# Nanobody variants against a gamma-butyrobetaine hydroxylase-like N-terminal domain

The nanobody covered a largely helical surface of its target, a gamma-butyrobetaine hydroxylase-like N-terminal domain-containing protein, together with adjoining loop and strand residues. All structures and binding effects described here were computed, and none was tested experimentally.

Target sequence: MNEYQPVEIRRLSNSLFIQWKDGIESECTYRILRQNCPCARCDALRIEKNPLQILPSEEYWEELQIVNIQKVGKYAIRIQWSDGHKTGIYTYDFLRELIEL

Starting nanobody sequence: QLQLQESGPGLVKPSETLSLTCTVSGGLIISGVYYWSWIRQPPGKGLEWIGHIDFVGLANYNPSLKNRVTISVDTSKNQFSLKLSSVTAADTAVYYCARTRRLTREIDSRGQGTLVTVSS

Predicted structure:
Amino acid sequence: MNEYQPVEIRRLSNSLFIQWKDGIESECTYRILRQNCPCARCDALRIEKNPLQILPSEEYWEELQIVNIQKVGKYAIRIQWSDGHKTGIYTYDFLRELIEL
Amino acid sequence: QLQLQESGPGLVKPSETLSLTCTVSGGLIISGVYYWSWIRQPPGKGLEWIGHIDFVGLANYNPSLKNRVTISVDTSKNQFSLKLSSVTAADTAVYYCARTRRLTREIDSRGQGTLVTVSS
Repeated sequence: MNEYQPVEIRRLSNSLFIQWKDGIESECTYRILRQNCPCARCDALRIEKNPLQILPSEEYWEELQIVNIQKVGKYAIRIQWSDGHKTGIYTYDFLRELIEL
Repeated sequence: QLQLQESGPGLVKPSETLSLTCTVSGGLIISGVYYWSWIRQPPGKGLEWIGHIDFVGLANYNPSLKNRVTISVDTSKNQFSLKLSSVTAADTAVYYCARTRRLTREIDSRGQGTLVTVSS
């Protein structure tokens, strides 16, 4: 059962801040959010372990920003990234688990 | 407590489709932190990951099986399923359904397994 509900979601310089209804506050870097994008394409890339893959530079991560956040029902947000990636739907239970890393 | 139970035929003829269903009880399939996974163990070999699906229906598969595998989810029945087409004797294995953590890929819970034999 998904019991976590955000009361505020705010973009910081390099991270996403979330205030939860249960009073907890948490912060997750854009790098961690993007590296753990839950969409099928990103999951497939993590599975494949291609030795010829080109890894993003540190400059890529330093420049990465969230362009837009859209609510999806009562359970998730969709994040649109500055690299053009926009297919990730982050459920609130996933966001909560992700920032406890 | 979460329980997973595999069901389906234990004997499949070569070239036909292997079809299994996993029934989930003691918890809901609807969750953003889990994958619903199929794994198998051929006789005398280690575990092989077949694929997984999330509750919205987005699946990924072992590249070596990708052309022959379909995993589906039915949230209203709290079930997910496996279809493996064009089977040969190499597909004989114990098949397990499992709940795995999305972030770590660790198996959180697993069924008892069901032996599927591909034989004439």

Residues were numbered sequentially along each chain, without an antibody numbering scheme. Each variant was built on and compared with the incumbent, the best design up to that point.

## N60D

N60D left the binder's predicted hold on the target looser. In CDR2, Asn60 had hydrogen-bonded to the target's Ala40 backbone and to Asp43 while resting against Ala44 and Ile47. The variant could not be placed reliably, but aspartate lacks the amide's hydrogen-bond donor and would probably repel Asp43. The starting design remained the incumbent.

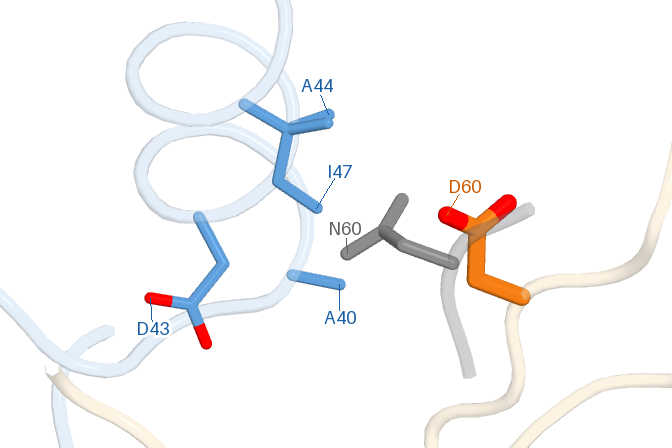
N60D near target Ala40, Asp43, Ala44 and Ile47, with the old side chain gray, the new one orange and target residues blue. Each close-up shows one of several predicted models, with close polar atoms joined by dashes; the text follows the consensus of the predictions, so the two can differ.

## V33K/R105W

With V33K/R105W, binding was expected to decrease. Val33 in CDR1 had nestled against target Asp93, Phe94 and Glu97, and Arg105 in CDR3 had formed a salt bridge with target Asp43. No dependable complex emerged, and either loss could have been responsible.

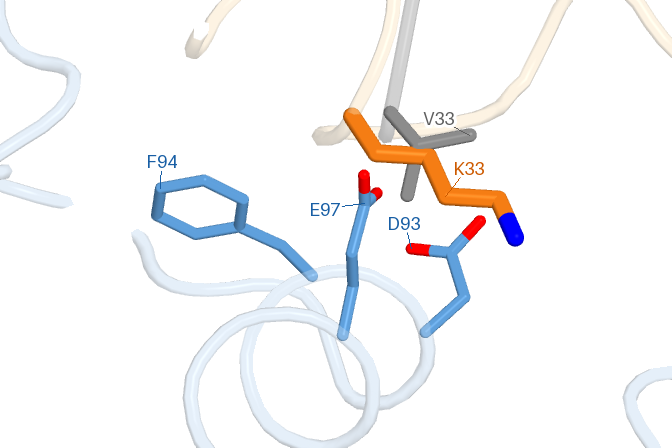
V33K beside target Asp93, Phe94 and Glu97.

## V33T

For V33T, predicted binding deteriorated. Threonine preserves the branched shape of binder Val33 but exchanges a methyl for a hydroxyl. Although its contacts were uncertain, the result suggested that the site beside target Phe94 preferred a nonpolar group despite the flanking acids.

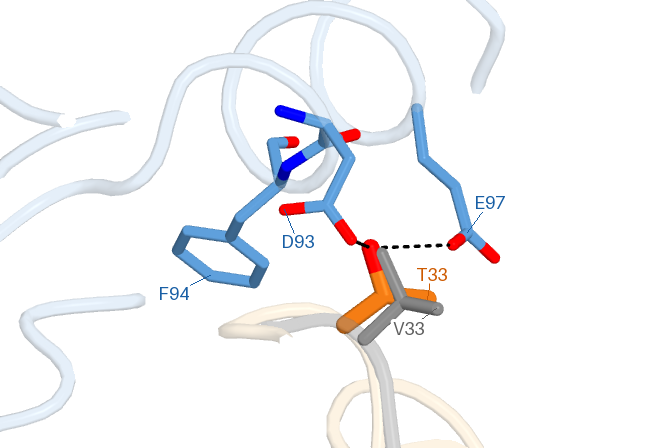
V33T beside target Asp93, Phe94 and Glu97.

## R105W

R105W alone loosened the modelled hold. Binder Arg105 had paired with target Asp43 while lying near the like-charged Arg46. Tryptophan's placement was unresolved, but losing the salt bridge apparently outweighed any relief from repulsion.

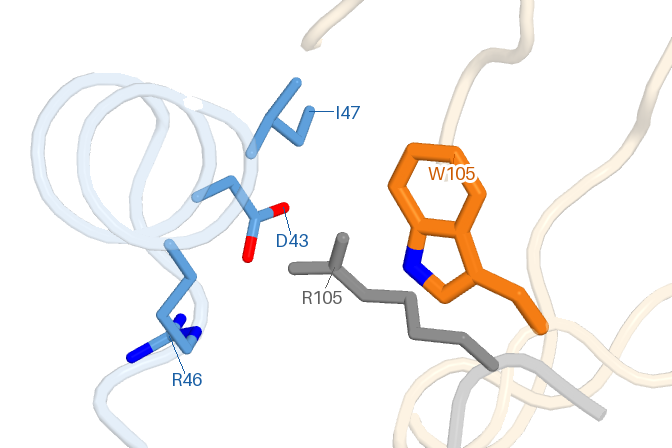
R105W with target Asp43, Arg46 and Ile47.

## V33R/H52N

Once V33R/H52N was introduced, binding was expected to fall. The binding geometry became uncertain. Arginine may have fitted poorly beside target Phe94, and the shorter asparagine may have missed the hydrogen bond that CDR2 His52 had made to target Asp43.

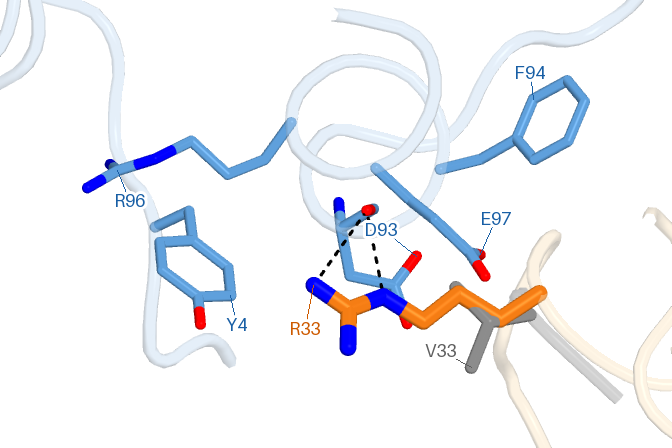
V33R among target Tyr4, Asp93, Phe94, Arg96 and Glu97.

## Y35A/R105F

For Y35A/R105F, computed binding worsened. Both original residues had engaged target Asp43, CDR1 Tyr35 through a hydrogen bond and packing, and Arg105 through its charge. Neither replacement could supply those polar interactions, although no trustworthy complex was obtained and the two effects were not separated.

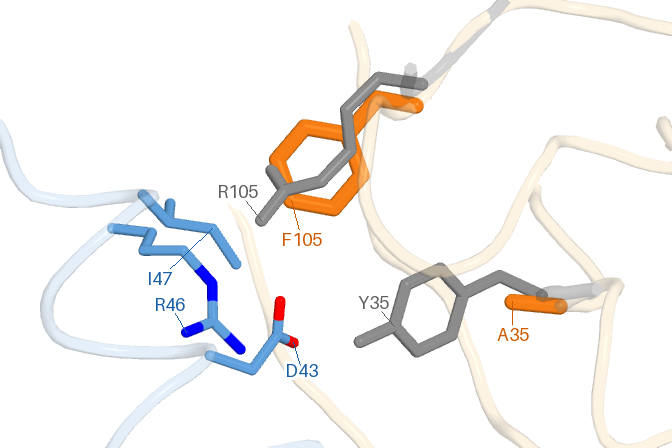
Y35A/R105F laid onto the earlier design's pose, near target Asp43, Arg46 and Ile47.

## V33F/L103F

V33F/L103F left the predicted hold far looser. Leu103 in CDR3 had lain against target Asn36, Phe94, Glu97 and Leu98, sharing a helix face with binder Val33. Two aromatic rings may have overcrowded this patch, though their contacts could not be established.

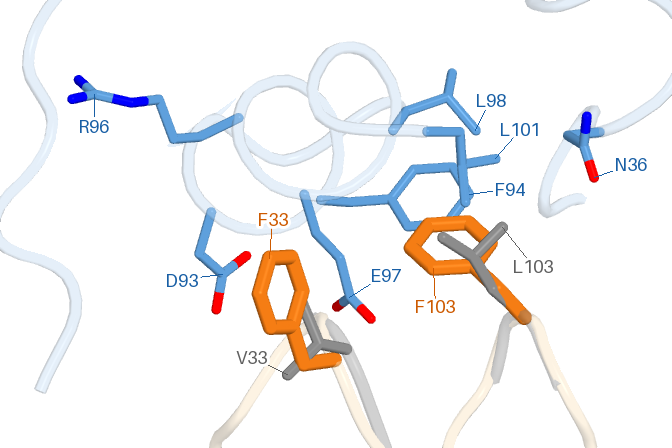
V33F/L103F superimposed on the earlier design's pose, with target Asn36, Phe94, Glu97 and Leu98.

## V33H/N60K

With V33H/N60K, binding was expected to drop sharply, and no reliable arrangement was found. Histidine put a larger, polar ring at the valine site, while lysine probably could not reproduce the hydrogen bonds from binder Asn60 to target Ala40 and Asp43.

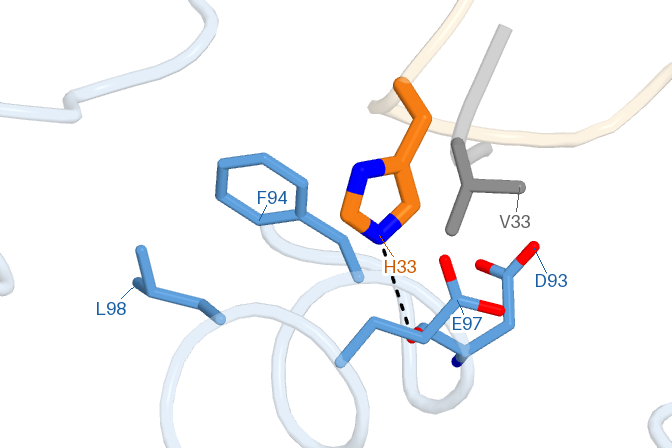
V33H near target Asp93, Phe94, Glu97 and Leu98.

## L58N/R101K

For L58N/R101K, predicted binding improved, and this variant replaced the starting design as the incumbent. In CDR2, Asn58 touched target Ala40 as leucine had. In CDR3, Arg101 had formed a salt bridge with target Glu97, whereas Lys101 made no persistent contact. These contacts did not explain the gain, though the bridge appeared dispensable in this combination.

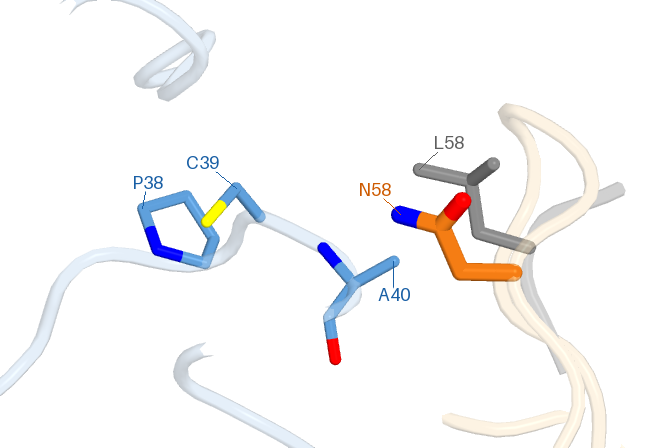
L58N beside target Pro38, Cys39 and Ala40.

## D54L

D54L greatly loosened the computed hold. Asp54 in CDR2 had sat near the like-charged target Asp43, so removing its charge might have seemed helpful. The contacts did not account for the loss, and the variant had no well-defined placement. The aspartate may have organized nearby binder side chains.

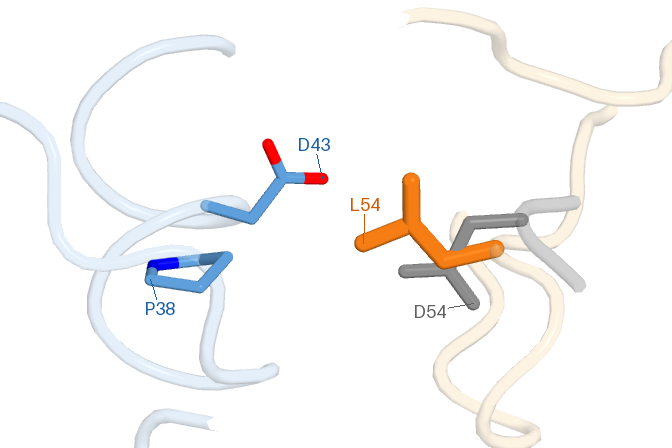
D54L near target Pro38 and Asp43.

## L28M/V33H

Once L28M/V33H was introduced, binding was expected to decrease markedly. Leu28 in CDR1 had touched target Met1, and Val33 the helix bearing Phe94. The new contacts were indeterminate. Histidine at position 33 had appeared in another large loss, making it a plausible but unproven cause.

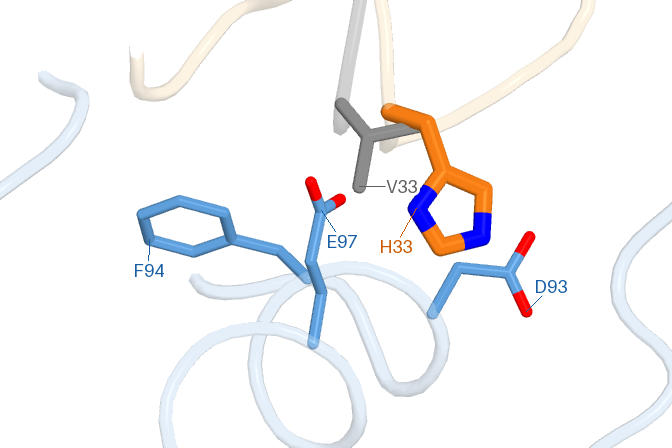
V33H beside target Asp93, Phe94 and Glu97.

## G32Y/N58H

For G32Y/N58H, modelled binding deteriorated severely. The backbone of CDR1 Gly32 had hydrogen-bonded to target Asp93, and binder Asn58 had met target Ala40. Added bulk could have obstructed either approach, but no dependable structure showed which.

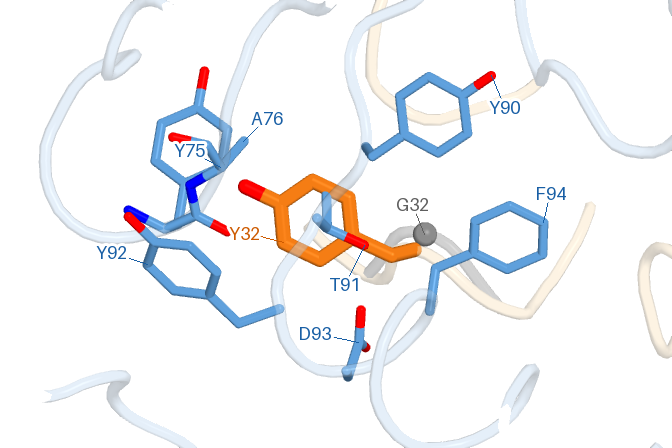
G32Y laid onto the earlier design's pose, near target Tyr75, Thr91, Asp93 and Phe94.

## Y35F

Y35F tightened the predicted hold and was carried forward. Binder Phe35 lost the hydrogen bond to target Asp43 but still packed against it, and binder Leu103 gained contact with target Leu101. The hydroxyl may have cost more to bury than it returned, since binder His52, Asn60 and Arg105 also served that carboxylate.

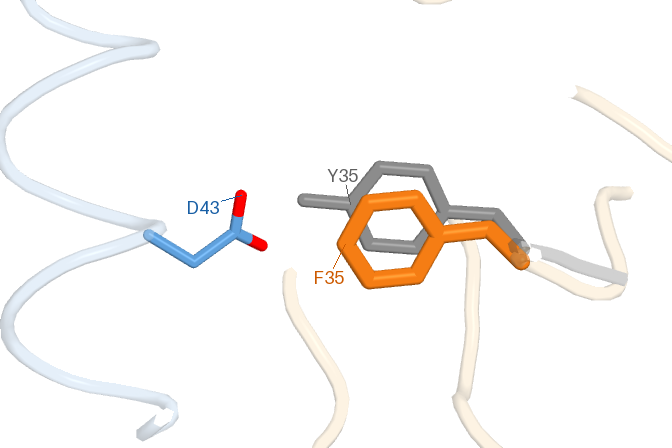
Y35F next to target Asp43.

## V33A/L103M

With V33A/L103M, binding was expected to fall steeply. Both original side chains had covered target Phe94 and Glu97, with Leu103 also reaching Leu98 and Leu101. The new geometry was uncertain, but alanine may have left a gap and flexible methionine may have fitted less snugly.

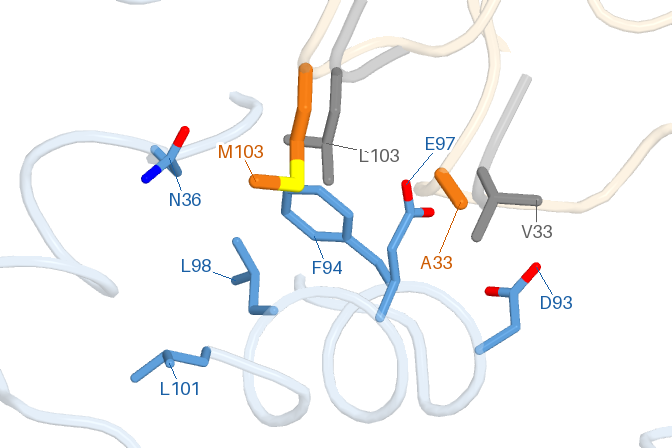
V33A/L103M with target Asp93, Phe94, Glu97, Leu98 and Leu101.

## S31N/A59P

For S31N/A59P, computed binding worsened greatly. Ser31 in CDR1 had hydrogen-bonded to target Asp93, while Ala59 in CDR2 had only grazed target Ala40. Without a reliable complex, a disrupted hydrogen bond and a proline-distorted backbone beside binder Asn60 both remained possible.

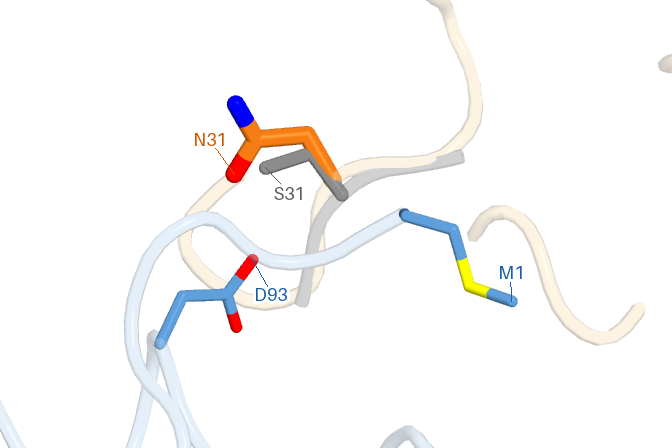
S31N near target Met1 and Asp93.

## I30M/V56I

I30M/V56I left the predicted hold far tighter, and both mutations entered the incumbent. CDR1 position 30 made no lasting target contact before or after. In CDR2, Ile56 reached target Ile89 on a strand, where valine had lacked a stable partner, and binder Asn58 gained contact with target Cys39. Isoleucine's extra carbon plausibly extended the hydrophobic packing, although neither mutation was examined alone.

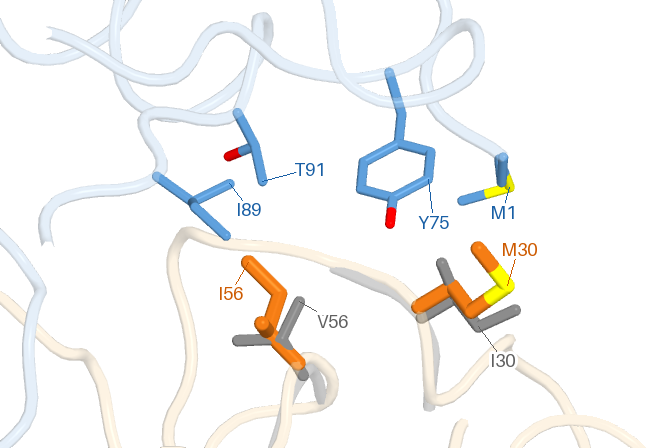
I30M/V56I with target Met1, Tyr75, Ile89 and Thr91.

## I56V/N58F

Once I56V/N58F was introduced, binding was expected to decrease substantially, so the incumbent was retained. Binder Val56 only brushed target Ile89, and Phe58 kept the contact with target Ala40 but lost that with Cys39. This supported a role for the newly gained packing without apportioning the loss between the two mutations.

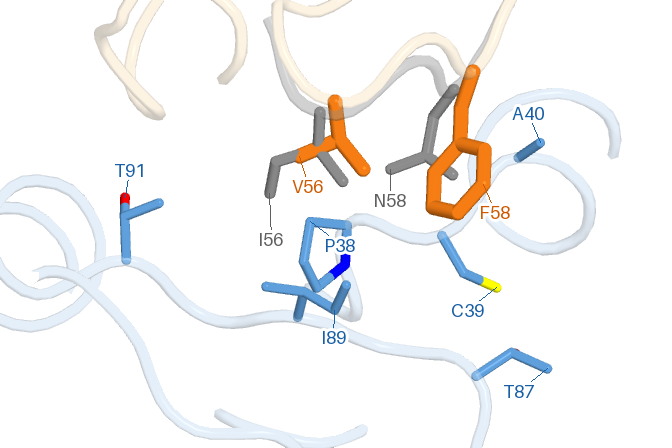
I56V/N58F near target Cys39, Ala40 and Ile89.

## The best design and the target's preferences

The best design carried I30M/Y35F/V56I/L58N/R101K. Its interface was modelled with confidence, and its predicted binding was far better than that of the starting design.

Final nanobody sequence: QLQLQESGPGLVKPSETLSLTCTVSGGLIMSGVYFWSWIRQPPGKGLEWIGHIDFIGNANYNPSLKNRVTISVDTSKNQFSLKLSSVTAADTAVYYCARTKRLTREIDSRGQGTLVTVSS

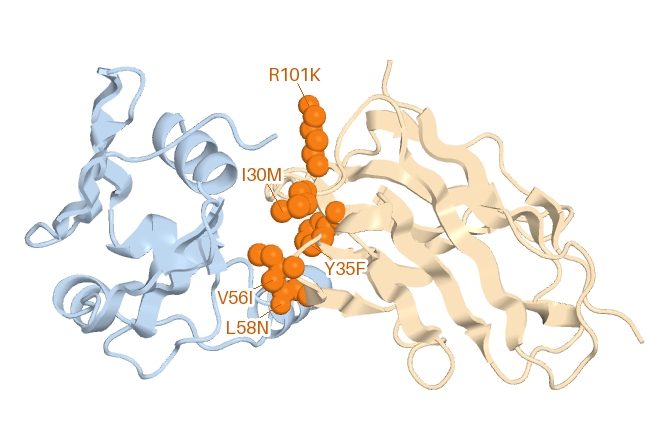
The final complex, with the target pale blue, the binder pale orange and side chains differing from the start as orange spheres.

The predictions favored surrounding target Asp43 with hydrogen-bond donors and positive charge from binder His52, Asn60 and Arg105, alongside a ring without a hydroxyl at position 35. On the target helix bearing Phe94, they favored aliphatic side chains of moderate size, binder Val33 and Leu103, with small Ser31 and Gly32 bonding to target Asp93. Ile56 and Asn58 were preferred against target Ile89 and Cys39/Ala40, respectively, though only within paired mutations. Other contacts were never varied, including framework Trp49 on target Ile47, binder Phe55 on Tyr75 and Thr91, and binder Arg102 on Pro38 and Phe94.

The predictions disfavored an acid at binder position 60, tryptophan at 105 and leucine in place of Asp54. Every variant that replaced Val33 also fared worse, including the one that changed it only to the similarly shaped threonine.